Client: My target is a phage gp6-like head-tail connector protein from Bacillota: MNFYIGNSVNEVNVQDFNIEFSDELLDYIYKIHGEAHIDMSKLFQIQPYEDMEISKDDLPLIANICIYILENSMLKKYDEPDEGQKMVKDLFDIIQKAQAKGKGIVSIGD

The starting antibody Fv is: VH: QVQLVQSGAEVKKPGASVKVSCKAFGYTFFDDLIHWVRQAPGQGLEWVGWIDPDDGETRYAQKFQGRVTMTRDTSISTAYMELSRLRSDDTAVYYCARLNFTLRLPLDSWGQGTMVTVSS VL: DIQMTQSPSSVSASVGDRVTIACQASQYIDNALNWYQQRPGKAPQLLIYAATRLYSGVPSRFSGSGSGTDFTLTINSLQPEDFATYYCQQSHSSSLTFGGGTKLEIK

The two are predicted to dock like this:
């Protein structure tokens, strides 16, 4: 799935800046999150097979989840740890840019 | 290594316009917002607005809406702020600063400032 | 707009003293609070971001604390170069706001 800056799926152009985030990585994080000391539910509400609008009000929560994952080395046993870490960092960065512009995020499934 | 270099001091009469430039070095100009912040003599910092160099999108503080225009020229990695219908209380140092979105959104690099003096 | 109230507006201190500066937001801003130092005639410089994180190259005598609405900058063992004006600034909103500043003067 790909994340774009915007408040609506209808605003998204495939040529816009975006980041890739795999459903395999999301699934792995879900499997191991029981050991985490923060609520990760806002991350898991993202549907990898549907287009979805993520409100700007939820962005701080997802950003905190991203930082928690990176700072606690949660992906060290993921099949491709460097790629997993890059995807989480990329998600964090696009969220920060959206917040800086007062916008939400759109996830595009597939 | 990140550096923002601004245009020189300007003296203007009331009712004129001023255009300040901010040239970026040492990072990818498209990646980060450029904010403009001013400081009147002996006063604190006042946010003017930002521009996204990637797409040219802007946001201005309500106080400046209708008088400020921010632009960029991506071919020379330069942002601009133009303030029109100048008044004596627009006399200030005008700074550009980079908002680093890969940190938690600080202004991590600042230009040296451009003094704009509005007097008859 | 999120208003940032900074106190005190000025403080006199001696080299070696410990100083604390307070910043209060008009609404909840989580940890989206930055601190800047401005020496006379110079541009502001980042000291602390995300309320508590020390920016690269900033001496460890600077520290930040707080979350939500109440934040503190602490300078341990003041040095001559620390006599400057300090600003807090919120980045919770896409429209930034600064505190009124705290001028730290040599006693």
């Amino acid at each position: 799935m790909n994340f774009y800056i915007g408040n609506s799926v209808n605003e998204v152009n495939v040529q816009d800046f975006n980041i890739e985030f795999s459903d395999e990585l999301l699934d792995y994080i879900y499997k191991i999150h029981g050991e985490a000391h923060i609520d990760m539910s806002k991350l898991f509400q993202i549907q990898p097979y549907e287009d979805m609008e993520i409100s700007k009000d939820d962005l701080p929560l997802i950003a905190n989840i991203c930082i928690y994952i990176l700072e606690n080395s949660m992906l060290k046993k993921y099949d491709e740890p460097d790629e997993g870490q890059k995807m989480v960092k990329d998600l964090f960065d696009i969220i920060q840019k959206a917040q800086a512009k007062g916008k939400g995020i759109v996830s595009i499934g597939d | 290594q990140v550096q923002l270099v601004q245009s020189g001091a300007e003296v203007k009469k009331p009712g004129a316009s001023v255009k300040v430039s901010c040239k970026a070095f040492g990072y990818t100009f498209f990646d980060d917002l450029i904010h403009w912040v001013r400081q009147a003599p002996g006063q604190g910092l006042e946010w003017v607005g930002w521009i996204d160099p990637d797409d040219g999108e802007t946001r201005y503080a309500q106080k400046f809406q209708g008088r400020v225009t921010m632009t960029r020229d991506t071919s020379i990695s330069t942002a601009y702020m133009e303030l029109s219908r100048l008044r004596s209380d627009d006399t200030a140092v005008y700074y550009c600063a980079r908002l680093n979105f890969t940190l938690r959104l600080p202004l991590d690099s600042w230009g040296q400032g451009t003094m704009v003096t509005v007097s008859s | 707009d999120i208003q940032m109230t900074q106190s005190p507006s000025s403080v006199s201190a001696s080299v070696g003293d410990r100083v604390t500066i307070a910043c209060q937001a008009s609404q909840y801003i989580d940890n989206a609070l930055n601190w800047y130092q401005q020496r006379p005639g110079k541009a502001p410089q980042l000291l602390i971001y995300a309320a508590t994180r020390l920016y690269s190259g900033v001496p460890s005598r600077f520290s930040g604390s707080g979350s939500g609405t109440d934040f503190t900058l602490t300078i341990n063992s003041l040095q001559p170069e620390d006599f400057a004006t300090y600003y807090c600034q919120q980045s919770h909103s896409s429209s930034l706001t600064f505190g009124g500043g705290t001028k730290l003067e040599i006693k």

How does it sit?

Consultant: Mostly against helices. Numbering sequentially along each chain, heavy Asp52, Asp55 and Glu57 form salt bridges with target Lys101, while heavy Trp50 rests against it. Heavy CDR3 covers target Phe92, Gln96 and Ala100, and light Arg53 pairs with target Glu71. All structures and binding effects here are computed predictions, not measurements. This design is our reference until a variant outranks it.

Client: Say whether heavy T102Q raises binding.

Consultant: It doesn't; predicted binding falls sharply. Heavy Thr102 only grazes target Lys89, Phe92 and Asp93, and with glutamine the antibody has no reliable placement. The longer side chain may lack room.

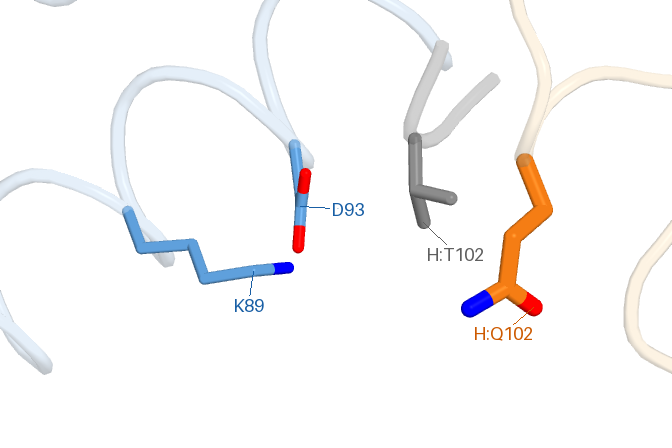
Heavy T102Q beside target Lys89 and Asp93, with the old side chain gray, the new one orange and target residues blue. These views use one predicted model apiece and draw its polar contacts as dashes; the text counts only contacts that most of the models share.

Client: Claim: heavy W50Q and the reference bind about equally. True or false?

Consultant: False; the variant is predicted to bind far worse. The CDR2 tryptophan lies against target Lys101, and glutamine yields no convincing complex. A broad ring probably supports the lysine's hydrocarbon stem better than an amide can.

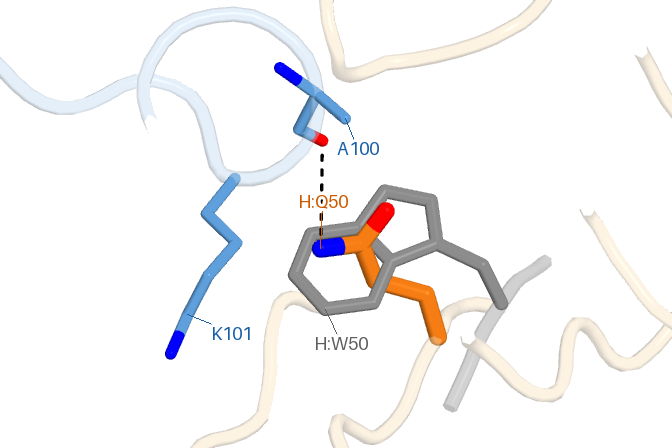
Heavy W50Q beside target Ala100 and Lys101.

Client: Give me a call on heavy L33F: keep, cut, or indifferent?

Consultant: Cut; modelled binding worsens. Either CDR1 residue touches target Ala100 and Lys101, so the ring may be disturbing its neighbours. Heavy Asp52 loses its packing against target Lys101, and heavy Leu99 leaves target Ala100. A new salt bridge from heavy Asp54 to target Lys97 doesn't compensate.

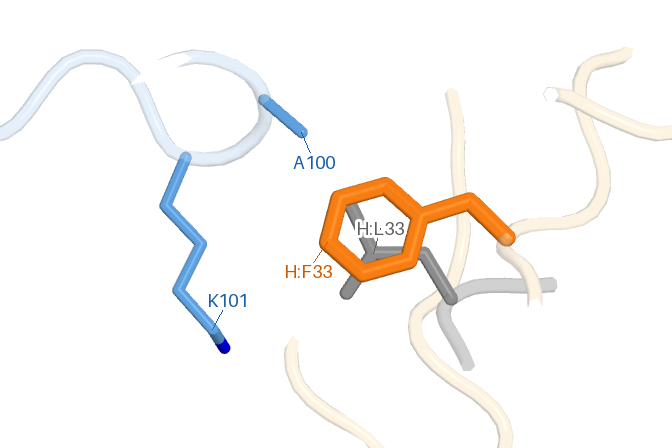
Heavy L33F beside target Ala100 and Lys101.

Client: Does heavy L103G raise binding?

Consultant: No, it greatly lowers predicted binding, leaving no dependable pose. This CDR3 leucine has no consistent target contact, so contacts don't explain the loss. Glycine may make the loop too flexible.

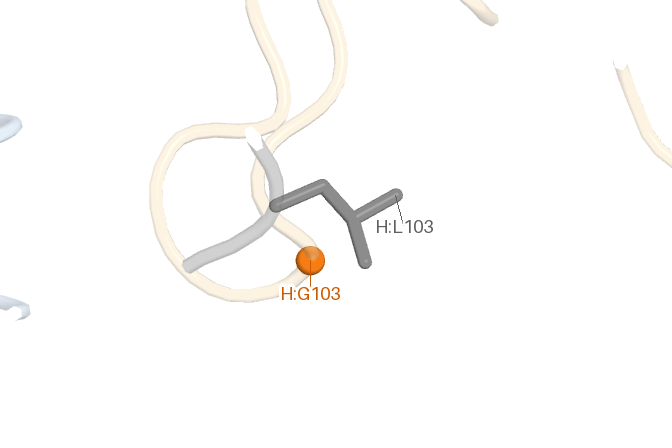
Heavy L103G, with no target residue near enough to draw.

Client: True or false: heavy R104N + light R53K binds about as well as the reference.

Consultant: False; expect much weaker binding. Heavy Arg104 hydrogen-bonds to target Asn64 and leans on target Phe92, while light Arg53 pairs with target Glu71. The variant can't be placed reliably, and neither substitution can be blamed alone.

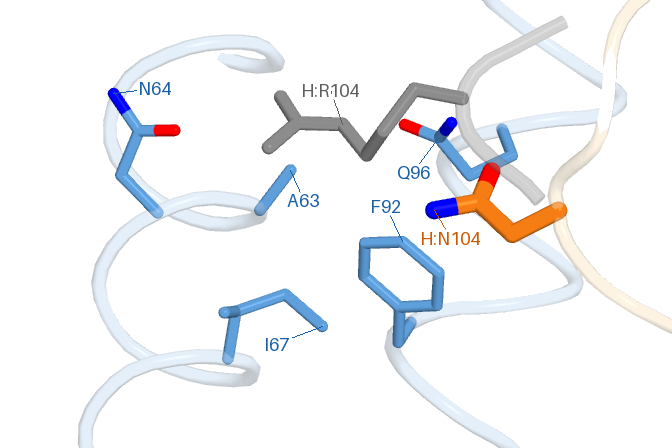
Heavy R104N, overlaid on the reference pose, near target Asn64, Ile67 and Phe92.

Client: Keep, cut, or indifferent on heavy T102S + heavy R104F?

Consultant: Keep; predicted binding improves, making this the reference. Serine hydrogen-bonds to target Lys89 and Asp93, which threonine only brushes. Phenylalanine gives up arginine's bond to target Asn64 but covers target Ile67 as well as Phe92, a hydrophobic patch that plausibly prefers a ring. Either substitution, or both, could be responsible.

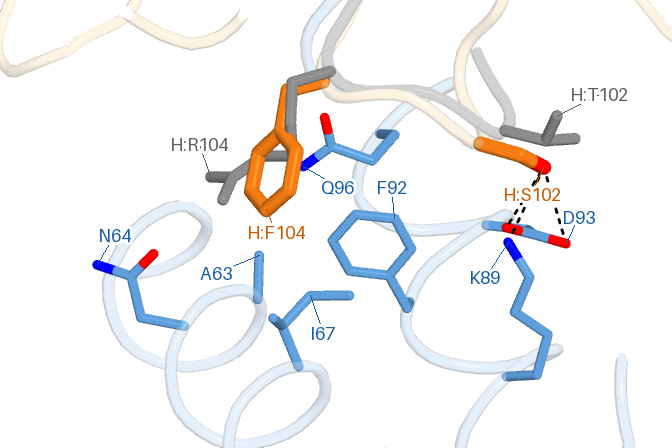
Heavy T102S + heavy R104F among target Ile67, Lys89, Phe92 and Asp93.

Client: Say whether heavy W50E + heavy E57Y strengthens binding.

Consultant: It doesn't; computed binding drops steeply, with no trustworthy pose. The variant removes both the tryptophan against target Lys101 and the glutamate bridging target Lys101 and Lys103. An acid at heavy position 50 apparently can't replace that arrangement.

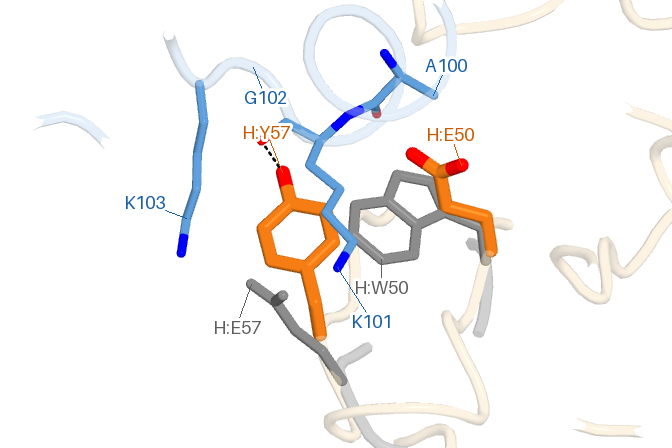
Heavy W50E + heavy E57Y near target Lys101 and Lys103.

Client: Claim: heavy S102E + light R53N roughly matches the reference. True?

Consultant: False; it is predicted to bind far worse, and its placement is uncertain. Glutamate puts bulk and negative charge where serine bonds to target Lys89 and Asp93, perhaps repelling the aspartate. Asparagine also lacks the charge that pairs with target Glu71.

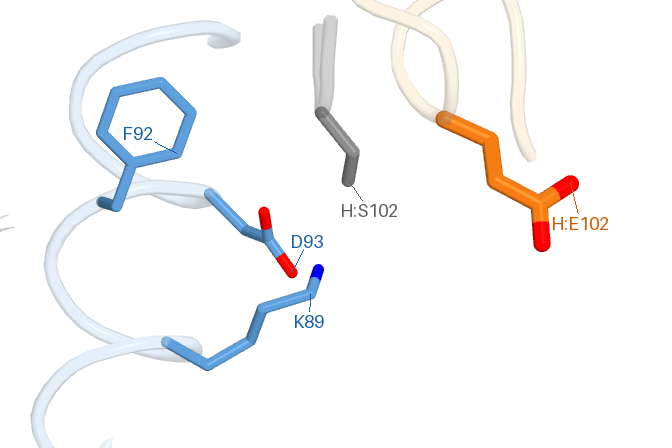
Heavy S102E beside target Lys89, Phe92 and Asp93.

Client: Your call on heavy L33H + heavy F104D + heavy L105V?

Consultant: Cut; modelled binding is much poorer, and no clear pose emerges. In the reference both leucines touch target Ala100, and the phenylalanine covers target Ile67 and Phe92. Aspartate seems ill-suited to that greasy patch, though the three effects aren't separable.

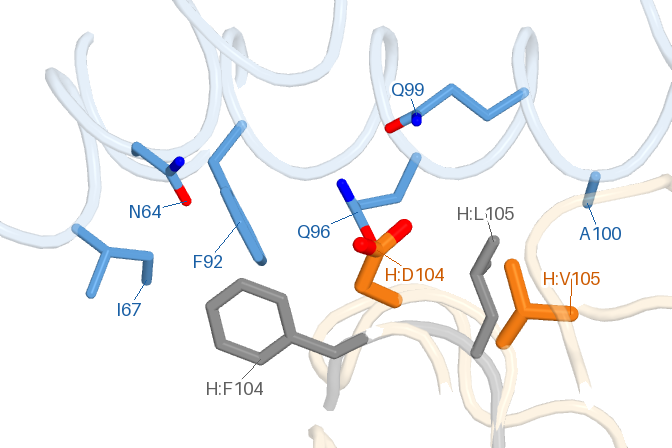
Heavy F104D + heavy L105V, overlaid on the reference pose, near target Ile67, Phe92 and Ala100.

Client: Does heavy F101L raise binding?

Consultant: No; predicted binding falls a long way. The CDR3 phenylalanine spans target Asp93, Gln96 and Lys97, while leucine reaches only Lys97. The loop seems to shift: heavy Ser102 loses its bond to target Asp93, heavy Phe104 trades target Ile67 for Gln96, and heavy Leu105 leaves that glutamine.

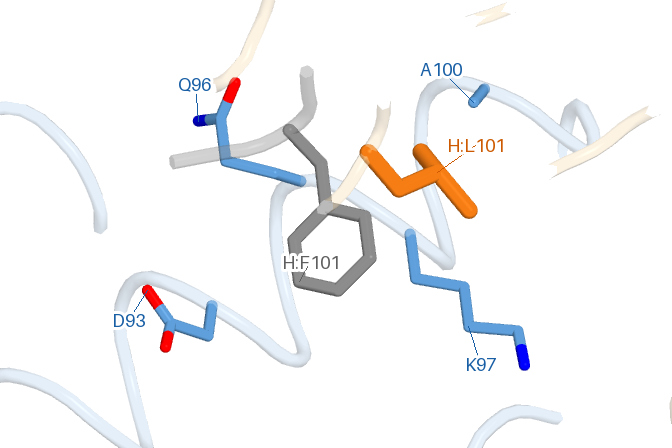
Heavy F101L beside target Asp93, Gln96 and Lys97.

Client: True or false: light A32Y and the reference bind about equally.

Consultant: False; the variant is predicted to bind better and becomes the reference. This CDR1 alanine makes no lasting contact, whereas tyrosine nestles against target Pro60, Gln96 and Gln99 and hydrogen-bonds to Gln96, apparently filling unused space. Heavy Phe104 also gains target Asn64, heavy Leu105 gains target Gln99, and light Asp30 meets target Pro60.

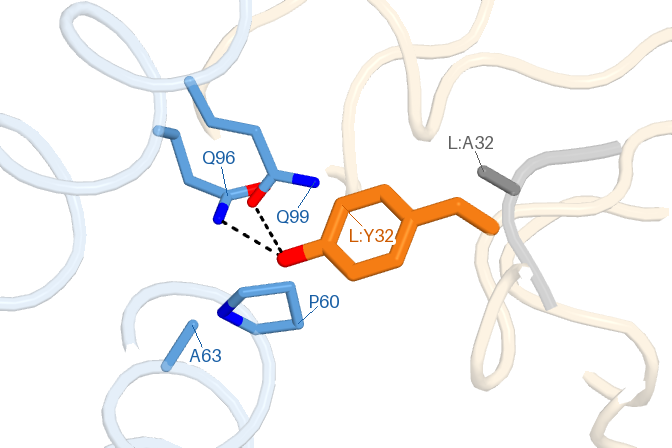
Light A32Y among target Pro60, Gln96 and Gln99.

Client: Keep, cut, or indifferent on heavy D54Y + heavy F101L + light D30H?

Consultant: Keep; computed binding improves, so all three enter the reference. Light His30 extends aspartate's contact with target Pro60 to Leu61. Heavy Tyr54 gives up a salt bridge to target Lys97 and merely skims it and target Phe17. Heavy Leu101 retains target Lys97 but loses Ala100, and heavy Ser102 loses its bond to target Lys89. These contacts don't readily explain the gain. Since heavy F101L is harmful alone in the earlier background, context probably matters.

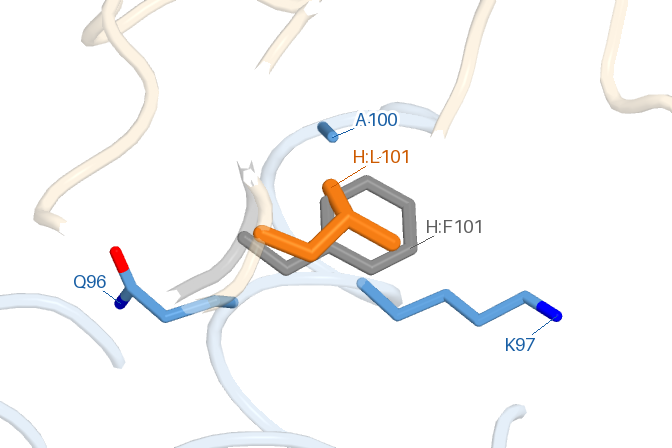
Heavy F101L beside target Gln96, Lys97 and Ala100.

Client: Say whether heavy D52N + light Y32L + light R53K raises binding.

Consultant: It doesn't; expected binding is far lower, with no settled pose. Asparagine removes the charge bridging target Lys97 and Lys101, and leucine can't make tyrosine's hydrogen bonds to target Gln96 and Gln99. Lysine keeps a charge suited to target Glu71, but no effect is isolated.

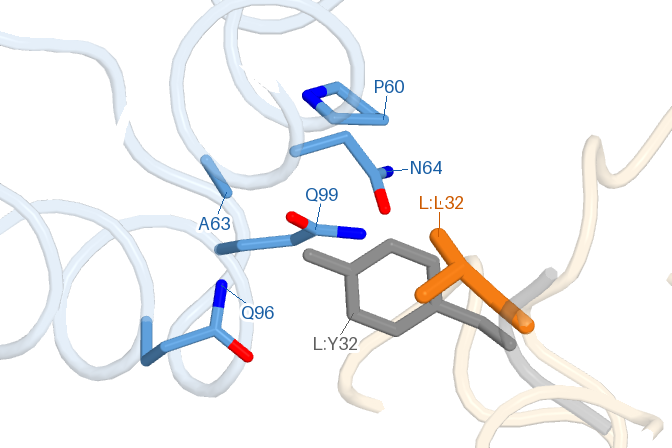
Light Y32L, overlaid on the reference pose, near target Pro60, Gln96 and Gln99.

Client: Claim: heavy S102G + heavy F104Y + light R53K binds about like the reference. True or false?

Consultant: True, as predicted, so the reference stays. Glycine's backbone bonds to target Lys89, which serine now only grazes. Tyrosine keeps the ring's packing and hydrogen-bonds to target Asn64, and lysine preserves the bridge to target Glu71. Perhaps offsetting the gains, heavy position 104 loses its backbone bond to target Gln96, and light Tyr32 its bond to target Gln99.

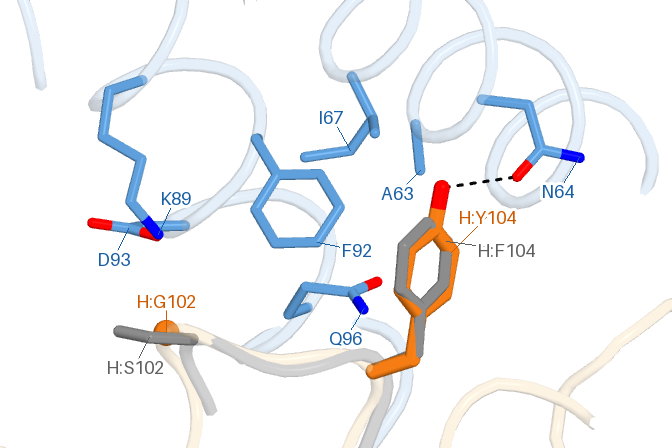
Heavy S102G + heavy F104Y among target Asn64, Ile67, Lys89 and Phe92.

Client: Give me a call on heavy E57W.

Consultant: Indifferent; predicted binding is flat, and glutamate stays. Tryptophan forfeits the salt bridges to target Lys101 and Lys103 and hardly reaches Lys101. Those bridges appear dispensable, possibly because other CDR2 acids remain.

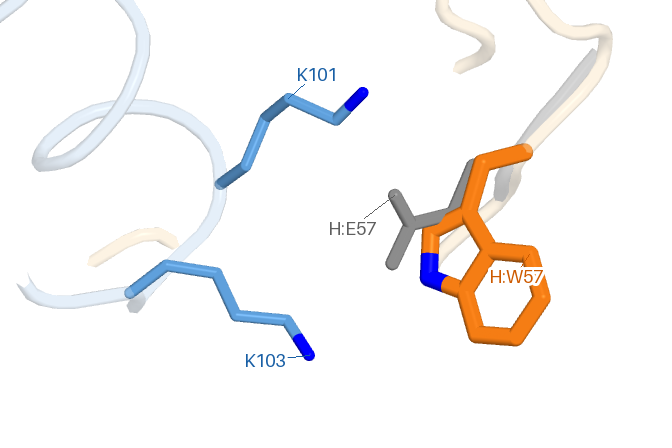
Heavy E57W beside target Lys101 and Lys103.

Client: Does heavy F104W raise binding?

Consultant: No; modelled binding is level, and phenylalanine stays. Tryptophan keeps target Asn64, Ile67 and Phe92 and adds Ala63, while the backbone bond to target Gln96 passes to heavy Leu103. Light Asn31 and Tyr32 lose bonds to target Asn64 and Gln99 respectively, which may cancel the extra packing.

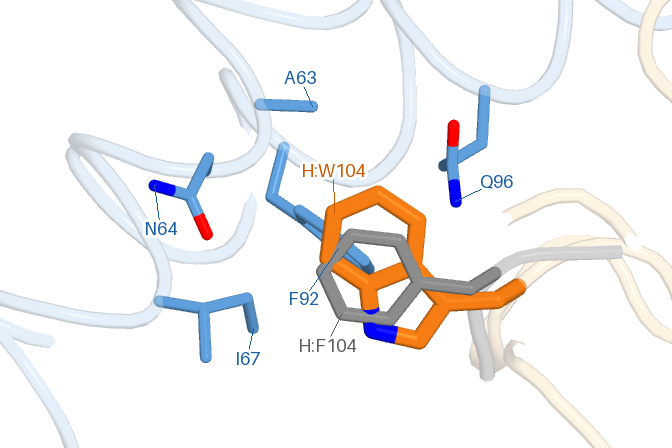
Heavy F104W among target Ala63, Asn64, Ile67 and Phe92.

Client: Which design ranks highest overall?

Consultant: The one with heavy D54Y + F101L + T102S + R104F and light D30H + A32Y. It has a confidently modelled interface and is predicted to bind far better than the start: VH: QVQLVQSGAEVKKPGASVKVSCKAFGYTFFDDLIHWVRQAPGQGLEWVGWIDPYDGETRYAQKFQGRVTMTRDTSISTAYMELSRLRSDDTAVYYCARLNLSLFLPLDSWGQGTMVTVSS VL: DIQMTQSPSSVSASVGDRVTIACQASQYIHNYLNWYQQRPGKAPQLLIYAATRLYSGVPSRFSGSGSGTDFTLTINSLQPEDFATYYCQQSHSSSLTFGGGTKLEIK

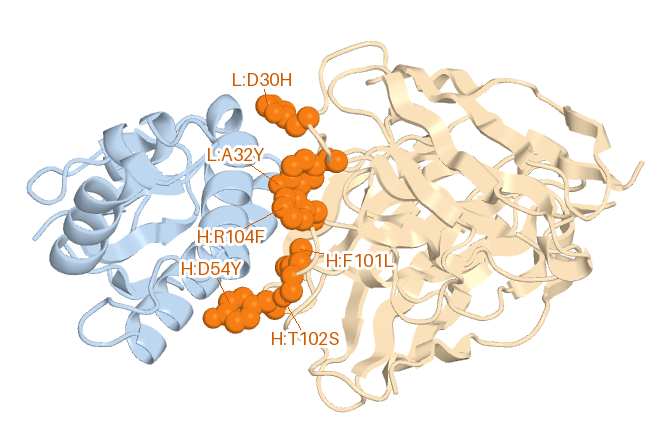
The final complex, with the target pale blue, the binder pale orange and side chains that differ from the start as orange spheres.

Client: What does this target want from a binder?

Consultant: The predictions favor an aromatic ring at heavy 104 over target Ile67 and Phe92, and tyrosine at light 32 against target Pro60, Gln96 and Gln99. They favor heavy Trp50 with nearby acids around target Lys101, though heavy Glu57 is replaceable. The better designs keep a small residue at heavy 102, leucines at heavy 33, 103 and 105, and a positive charge at light 53 facing target Glu71.

They argue against long side chains at heavy 102, glycine at heavy 103, phenylalanine at heavy 33, losing the ring at heavy 50 and, less certainly, short polar residues at heavy 104. Leucine at heavy 101 fares well only alongside other substitutions.